Mutating a minibinder against a Microbacterium DinB family protein

The target was a DinB family protein from an unclassified Microbacterium, in full or possibly as one domain: MTDLIALLRRRHTIANSLYLDLLDALPPDRLRARLPGVRSSPVSNHFWCVVGARESYVRAARAGSWQGFDCSLADDEDADQVRAALEQSAAEVDAWLGELDPGDADSIEVALRLLEHETQHHGQLIRYLYAVPLPVPASWVQRYVLEPE

The starting design was a 65-residue minibinder: SMTLDDLLKKKGISFEALMIMLSSVMKEAQKAGKRIEDSDIEKLEYVIDNFDDLTDEEIYNILFG

Structure prediction before any mutation:
């Protein structure tokens, strides 16, 4: 039987692997890409928000109170910095999840909200895959049952 | 005075949705060393209510200018 903490760690690991696959598929200039014809953030800002939320939620959970939103990713148009920040922030989330008591409902709620934020960005980025367009990683096709172009 | 949590409950939106909505503006604010204070919550309510009519620059100026 898979325990709750192991399940949360697996789900967060999968969510991060999708970001890394997307980043690895992107030409570097596509970090500035936006949806054509509608209000949107550049792709880089989606990564910035994901990293910042990971760091800020874990900091709040460890402090016992919200400490503000701060993101350590200095240049979200630099693919190497984005990759390092995704890997480092994911490792921080995973370490925090590994410390959780499965009976601590407040901490489990934070872990779930963070996962929801991750997948919300995945859903928004699917529109970028089709509309910009961006290269579609095989893992995204499989995970989200995307249609062939 | 109204807190951020009170505003989110009033509008029926999640903090996660607010982060996504304002992420570009938050990035610029962080570069400038600025943050939303409790006295700014009414400005934030105005931004939420008028989001589709405002540019990111206008939002930044309302909140931090």
């Amino acid at each position: 039987m898979t325990d709750l903490i192991a399940l949360l760690r697996r789900r967060h690991t999968i969510a991060n692997s999708l970001y890394l696959d997307l980043l690895d598929a992107l030409p570097p200039d596509r970090l500035r890409a936006r949806l054509p014809g509608v209000r949107s953030s550049p792709v880089s800002n989606h990564f910035w928000c994901v990293v910042g939320a990971r760091e800020s939620y874990v900091r709040a959970a460890r402090a016992g109170s919200w400490q503000g939103f701060d993101c350590s990713l200095a240049d979200d148009e630099d693919a190497d910095q984005v990759r390092a920040a995704l890997e480092q922030s994911a490792a921080e989330v995973d370490a925090w999840l590994g410390e959780l008591d499965p009976g601590d409902a407040d901490s489990i709620e934070v872990a779930l909200r963070l996962l929801e934020h991750e997948t919300q960005h995945h859903g928004q980025l699917i529109r970028y895959l089709y509309a910009v367009p961006l290269p579609v990683p095989a893992s995204w096709v499989q995970r989200y049952v995307l249609e062939p172009e | 005075s109204m807190t951020l949590d009170d505003l989110l409950k009033k509008k029926g939106i999640s903090f996660e949705a607010l982060m996504i909505m304002l992420s570009s503006v938050m990035k610029e604010a962080q570069k400038a060393g600025k943050r939303i204070e409790d006295s700014d919550i009414e400005k934030l309510e105005y931004v939420i209510d008028n989001f589709d009519d405002l540019t990111d620059e206008e939002i930044y100026n309302i909140l931090f200018g």

All structures and outcomes here came from computational prediction, and none was measured.

Carrying D5M, E16M, I20L and S24P, the first mutant was predicted to bind better than the starting design, and became the incumbent. In the binder's second helix, M16 gave up a hydrogen bond to target Y57 and a salt bridge to target R113, but lay against both and reached L114. L20 kept isoleucine's place against target H117, Q120 and H121, while P24 traded hydrogen bonds to target S41 and N45 for packing on N45. M5 made no lasting contact, and binder E37 gained a hydrogen bond to target W66. No single mutation could be credited.

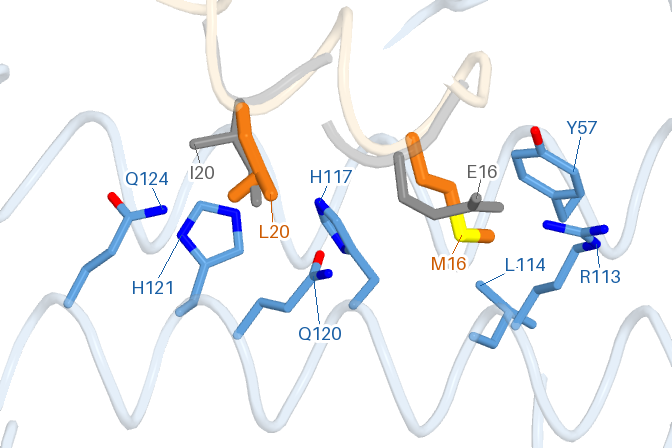
E16M and I20L near target Y57, R113, H117 and H121, with old side chains gray, new ones orange and target residues blue. Here and below, any dashes link polar atoms that lie close in one sampled model; the discussion ignores those that don't recur across predictions.

Together, L20A, E37D and D56S sharply decreased the predicted affinity relative to the incumbent. A20 only grazed target Q120, leaving the histidines leucine had covered, and S56, in the fourth helix, lost the salt bridge to target R39. The shorter loop residue D37 kept its hydrogen bonds to target W66 and the F69 backbone but no longer packed against W66. Each shortening plausibly cost something.

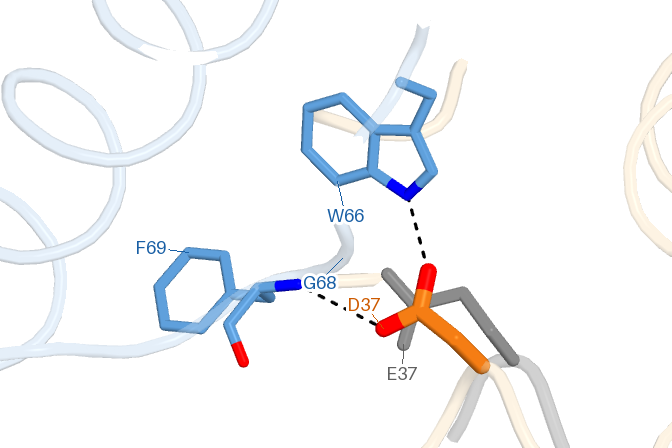
E37D with target W66, G68 and F69.

Given L20M, P24L, K27L and L54Q, the next mutant was expected to fall far short of the incumbent. It could not be placed reliably on the target, so there were no new contacts to read. Binder K27 had lain against target W48 and paired with D76, and leucine could not supply that charge, though this was only one possible cause.

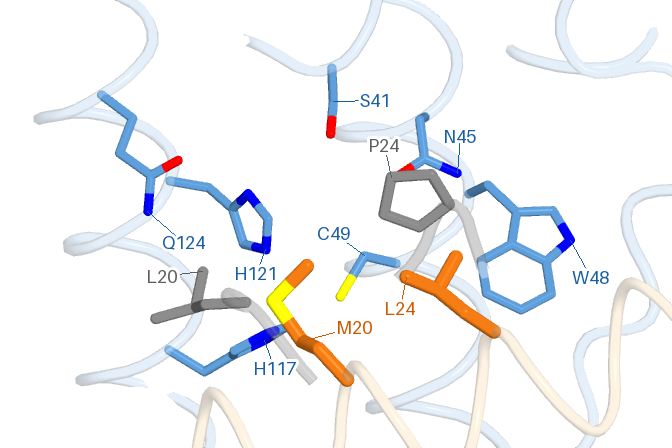
L20M and P24L laid onto the earlier design's pose, near target N45, C49, H117 and H121.

Predicted binding after E37R, F51H and D52N was much weaker, and the binding mode was uncertain. Binder E37 had hydrogen-bonded to target W66 and the F69 backbone, whose NH groups would suit a carboxylate better than arginine. In the third helix, F51 had packed against target R39, which D52 only brushed.

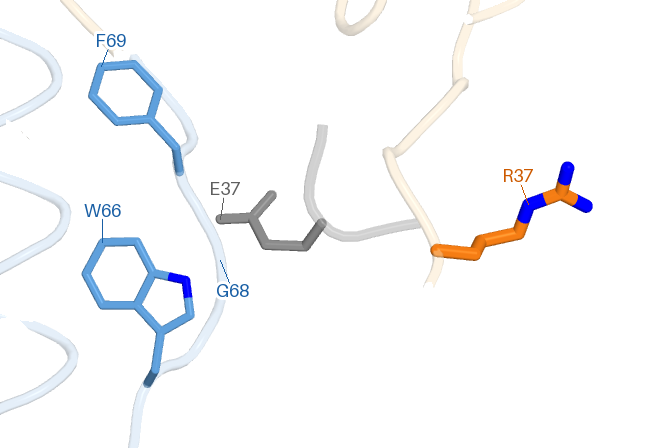
E37R laid onto the earlier design's pose, beside target W66, G68 and F69.

With M16I, M26Y, E37L and L54M, the binder was greatly impaired in modelled binding, again without a trustworthy placement. Leucine could not reproduce the side-chain hydrogen bonds of binder E37. Branched isoleucine and bulky tyrosine may also have fitted poorly where the methionines had met target Y57 and H117, and W48 and F69, respectively.

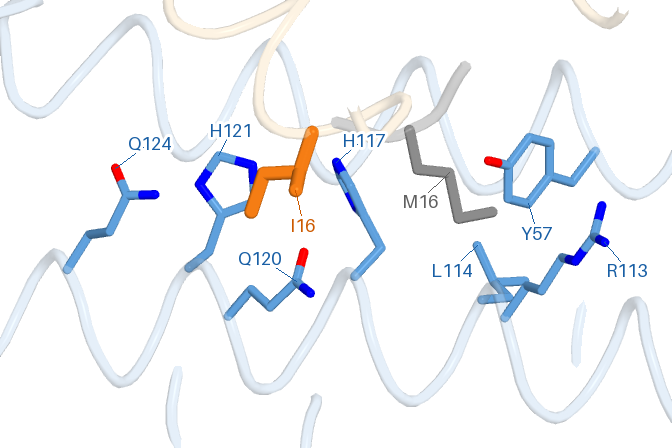
M16I near target Y57, R113, L114 and H117.

The combination of F15M, M26F and L54E decreased the predicted affinity. Binder M15 still met target W66, F26 still lay against target W48 and F69, and the loop residue E54 kept the backbone hydrogen bond to target R39. These unchanged partners did not explain the loss.

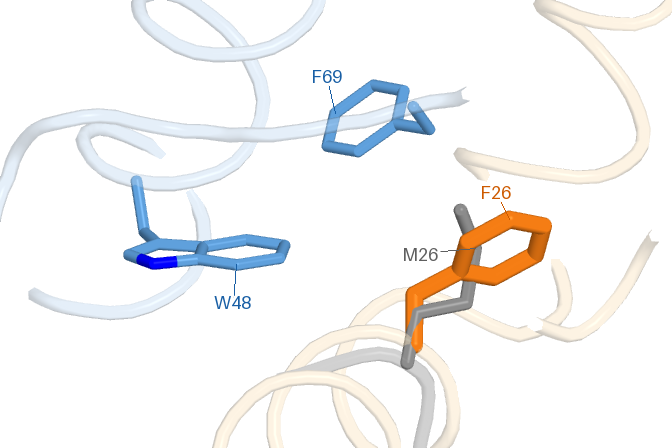
M26F with target W48 and F69.

Given K27M, D56Y and I59Y, the mutant was expected to trail the incumbent badly, and no dependable complex emerged. The mutations removed the binder charges that had paired with target D76 and R39, a plausible reason, and added bulk at position 59, previously only just in reach of R39.

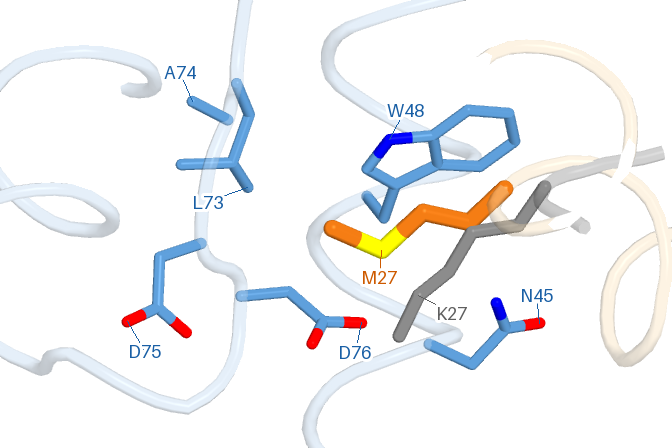
K27M near target N45, W48 and D76.

Computed binding after L20E, R35N and L54D was far weaker. Binder E20 touched target H117 and Q120 but lost H121. In the loop, R35 had formed a salt bridge to target D70 and a hydrogen bond to the Q67 backbone, whereas the short, neutral N35 merely skimmed F69. D54 retained the bond to target R39, as a backbone interaction could, so suspicion fell mainly on the other two.

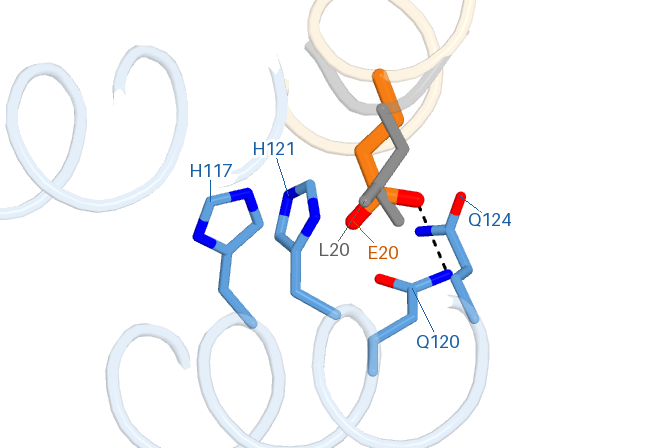
L20E with target H117, Q120, H121 and Q124.

Carrying F15L, M19I and F51Y, the binder was predicted to improve on the incumbent, and replaced it. In the second helix, L15 touched target Y57 as well as W66, while I19 kept target F69 and let go of A53. Y51 held target R39 as phenylalanine had, and binder M5 now reached target W66. Aliphatic side chains may have nested better among these aromatic rings, although the mutations were not separated.

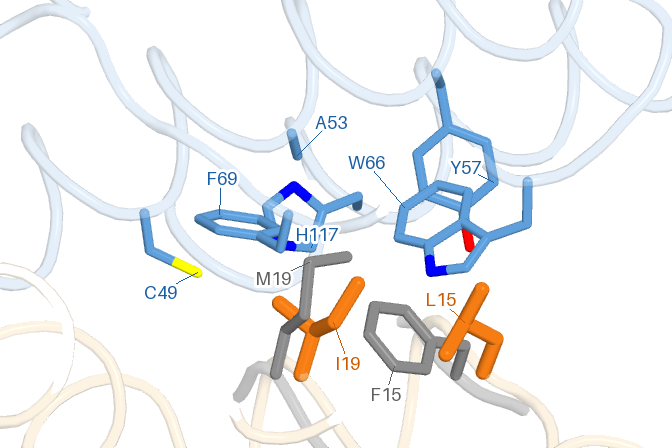
M19I and F15L among target A53, Y57, W66 and F69.

The R35L, E37D and Y51L mutations greatly decreased the expected affinity and left the binder's position unresolved. Leucine lacked both the guanidinium with which binder R35 had bonded to the target Q67 backbone and the ring that Y51 had laid against target R39. D37 kept the charge but shortened its reach toward target W66.

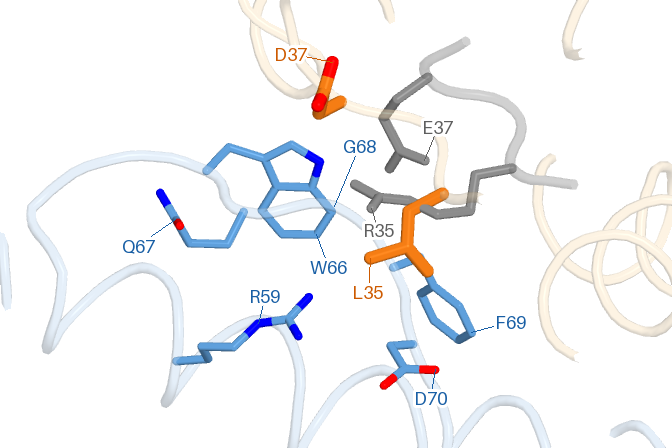
R35L and E37D near target W66, Q67, G68, F69 and D70.

Given L20R, Y51A and I59V, the mutant was predicted to fall well below the incumbent, with no credible binding geometry. Arginine put a long, charged side chain where binder L20 had fitted against target H117, Q120 and H121, and alanine removed the ring beside target R39. Either seemed a likelier cause than trimming the peripheral I59.

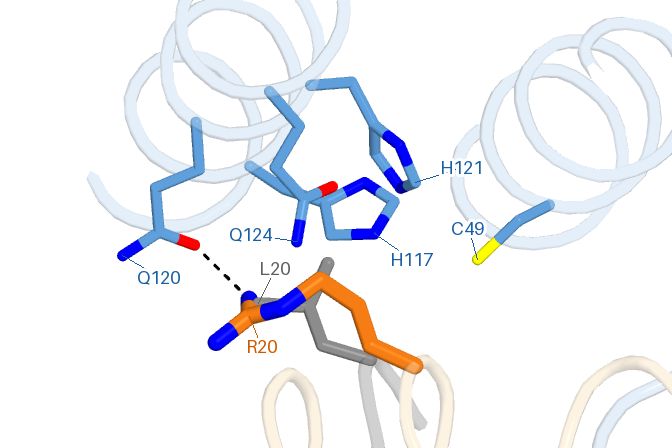
L20R near target H117, Q120, H121 and Q124.

Modelled binding after K27E, E37V and D56P was much weaker. Binder E27 still lay on target W48 and gained a hydrogen bond to N45, but it now presented a like charge to D76 in place of the salt bridge. V37 lost steady contact with the target, and P56 could not pair with target R39. Losing these polar anchors probably outweighed the new bonding.

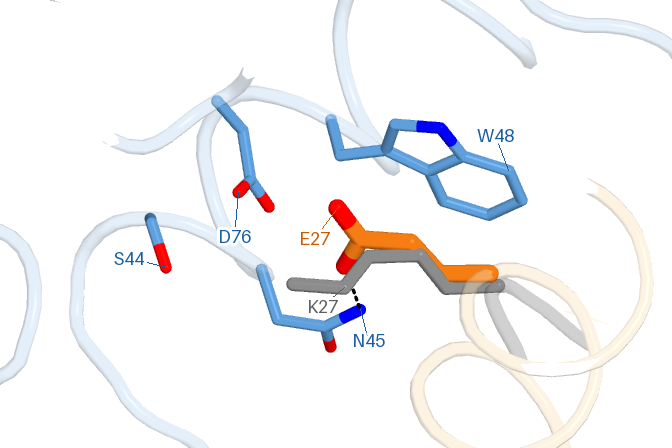
K27E with target N45, W48 and D76.

With S14A, L20D and K27P, the binder was heavily impaired in predicted binding. A14 lost a marginal contact with target R113, and D20 replaced leucine's packing with hydrogen bonds to target H117 and H121. P27 kept target W48 but lost D76, and proline may have distorted the helix. Binder E37 also lost its hold on the target's W66 to F69 stretch, suggesting a wider disturbance.

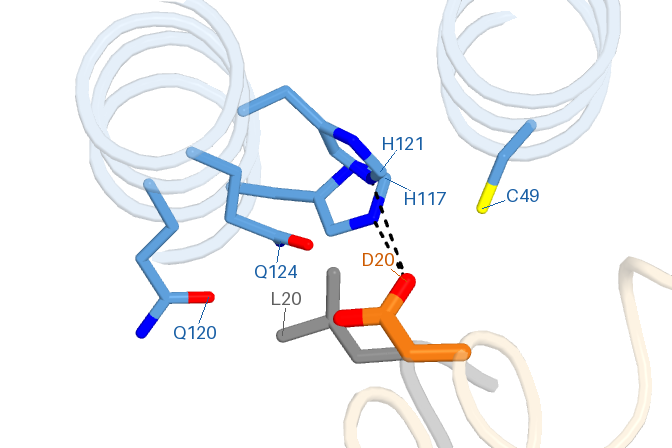
L20D with target H117, Q120, H121 and Q124.

Introducing S14Y, P24Y, K27W and T55Y lowered the computed affinity steeply, and the complex could not be modelled with confidence. Binder positions 14 and 55 had been marginal, but P24 had sat against target N45 and K27 against target W48 and D76. Large rings there may have crowded the interface, besides removing the salt bridge.

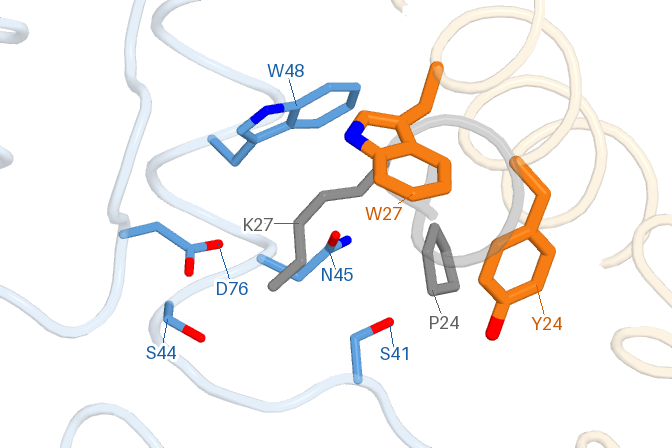
K27W and P24Y laid onto the earlier design's pose, near target S41, N45, W48 and D76.

Given R35M, Y51K and L54A, the mutant was expected to bind far less well than the incumbent. Binder M35 lost the bond to the target Q67 backbone, and nearby E37 lost target W66 and G68, hinting that the two loop residues worked together. K51 and A54 kept their backbone bonds to target R39, but lysine did not pack against it as tyrosine had.

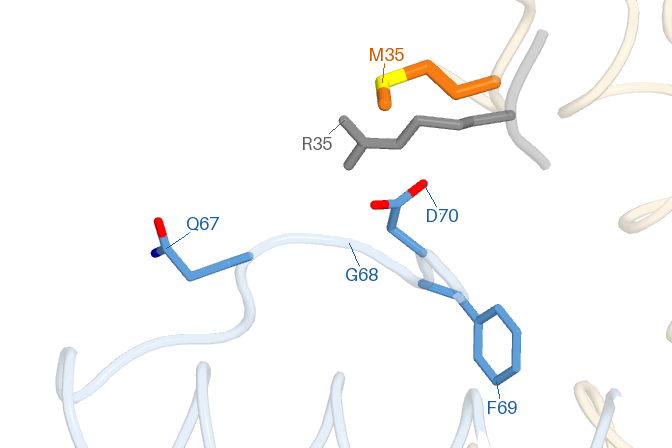
R35M near target Q67, G68, F69 and D70.

Predicted binding after M16E, A17S and I41P was stronger, and this mutant became the incumbent. The restored binder E16 regained its hydrogen bond to target Y57 and salt bridge to R113, despite sitting near the like-charged E116. S17 just reached target Q120, and P41, in the third helix, made no persistent contact. Binder I19 picked up target Y57, and L20 exchanged target H117 for Q124. Glutamate's polar bonds may have helped, but methionine had also appeared in an improved mutant, and neither was tested alone.

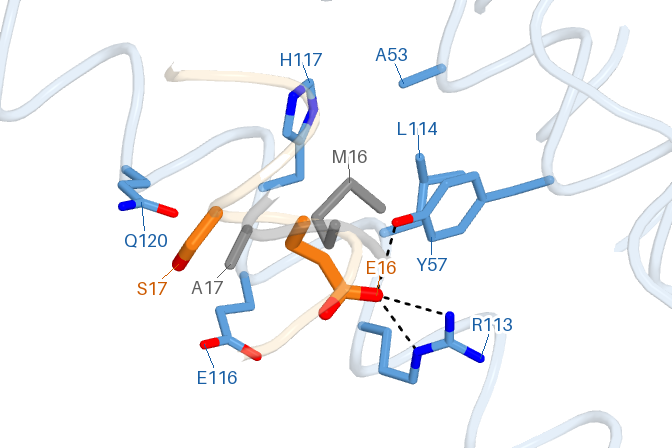
M16E and A17S near target Y57, R113, E116, H117 and Q120.

Carrying S17Y, M26W and Q30L, the binder was predicted to be much poorer than the new incumbent. Y17 found no stable partner, and W26 kept target F69 but lost W48, perhaps being too bulky for methionine's site. Further along the second helix, L30 still touched target W48 but lacked the amide with which glutamine had bonded to the target C71 backbone.

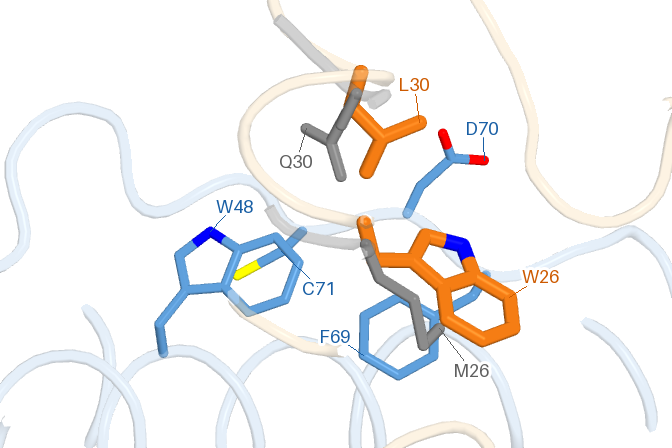
Q30L and M26W with target W48, F69, D70 and C71.

The E16Q, P24Q and I59K mutations decreased the expected affinity. Binder Q16 hydrogen-bonded to target E116 and still bonded to Y57, now through backbone, but lost the salt bridge to R113. Q24 packed against target N45 as proline had. K59 made no steady contact, and binder Y51 lost its hold on target R39, possibly because the added positive charge repelled the arginine.

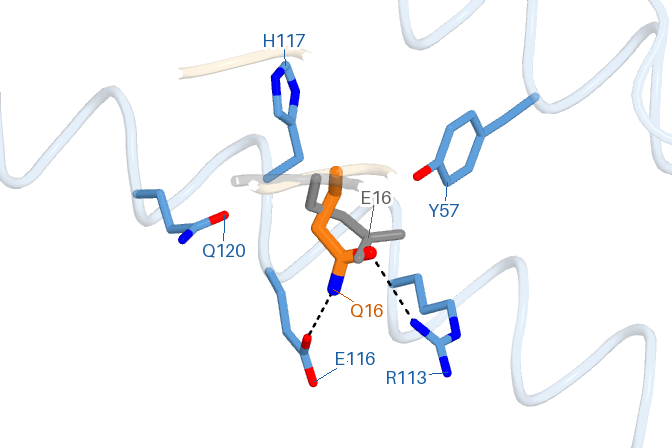
E16Q with target Y57, R113, E116 and H117.

The best design overall was the incumbent established by M16E, A17S and I41P. It kept D5M, F15L, A17S, M19I, I20L, S24P, I41P and F51Y, with position 16 back at glutamate, and was predicted to bind far better than the start, through a confidently modelled interface.

Its sequence was: SMTLMDLLKKKGISLESLILMLSPVMKEAQKAGKRIEDSDPEKLEYVIDNYDDLTDEEIYNILFG

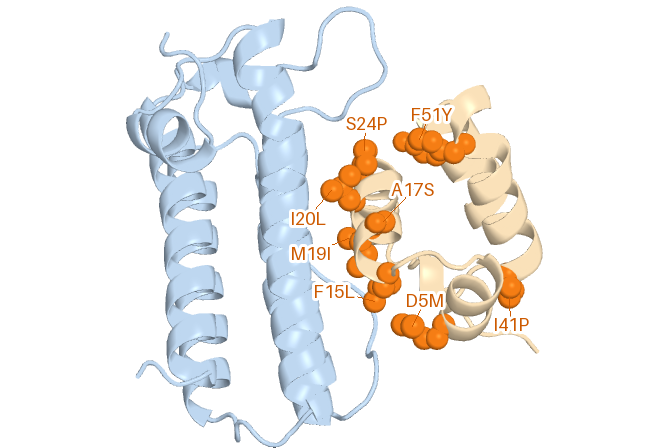
The whole final complex, with the target pale blue, the binder pale orange and side chains that differ from the start as orange spheres.

Because mutations always came in groups, the preferences at each position remained inferences. The predictions favored a second helix with medium-sized nonpolar side chains: L15, I19 and M26 against the target's aromatic Y57, W66, F69 and W48, and L20 against target Q120, H121 and Q124. Binder S23 and P24 sat compactly at target N45, and position 16 accommodated glutamate or methionine beside target Y57 and R113.

Around that core, the predictions favored long polar side chains: binder K27 for target D76, Q30 for the target C71 backbone, and R35 and E37 for the target's W66 to D70 loop. Target R39 was best served by an aromatic ring at binder position 51, the backbone of L54 and the charge of D56. They argued against alanine or charged residues at binder position 20, aromatic bulk at 24, 26 or 27, and shortening, neutralizing or reversing the charged side chains at 27, 35, 37 and 56.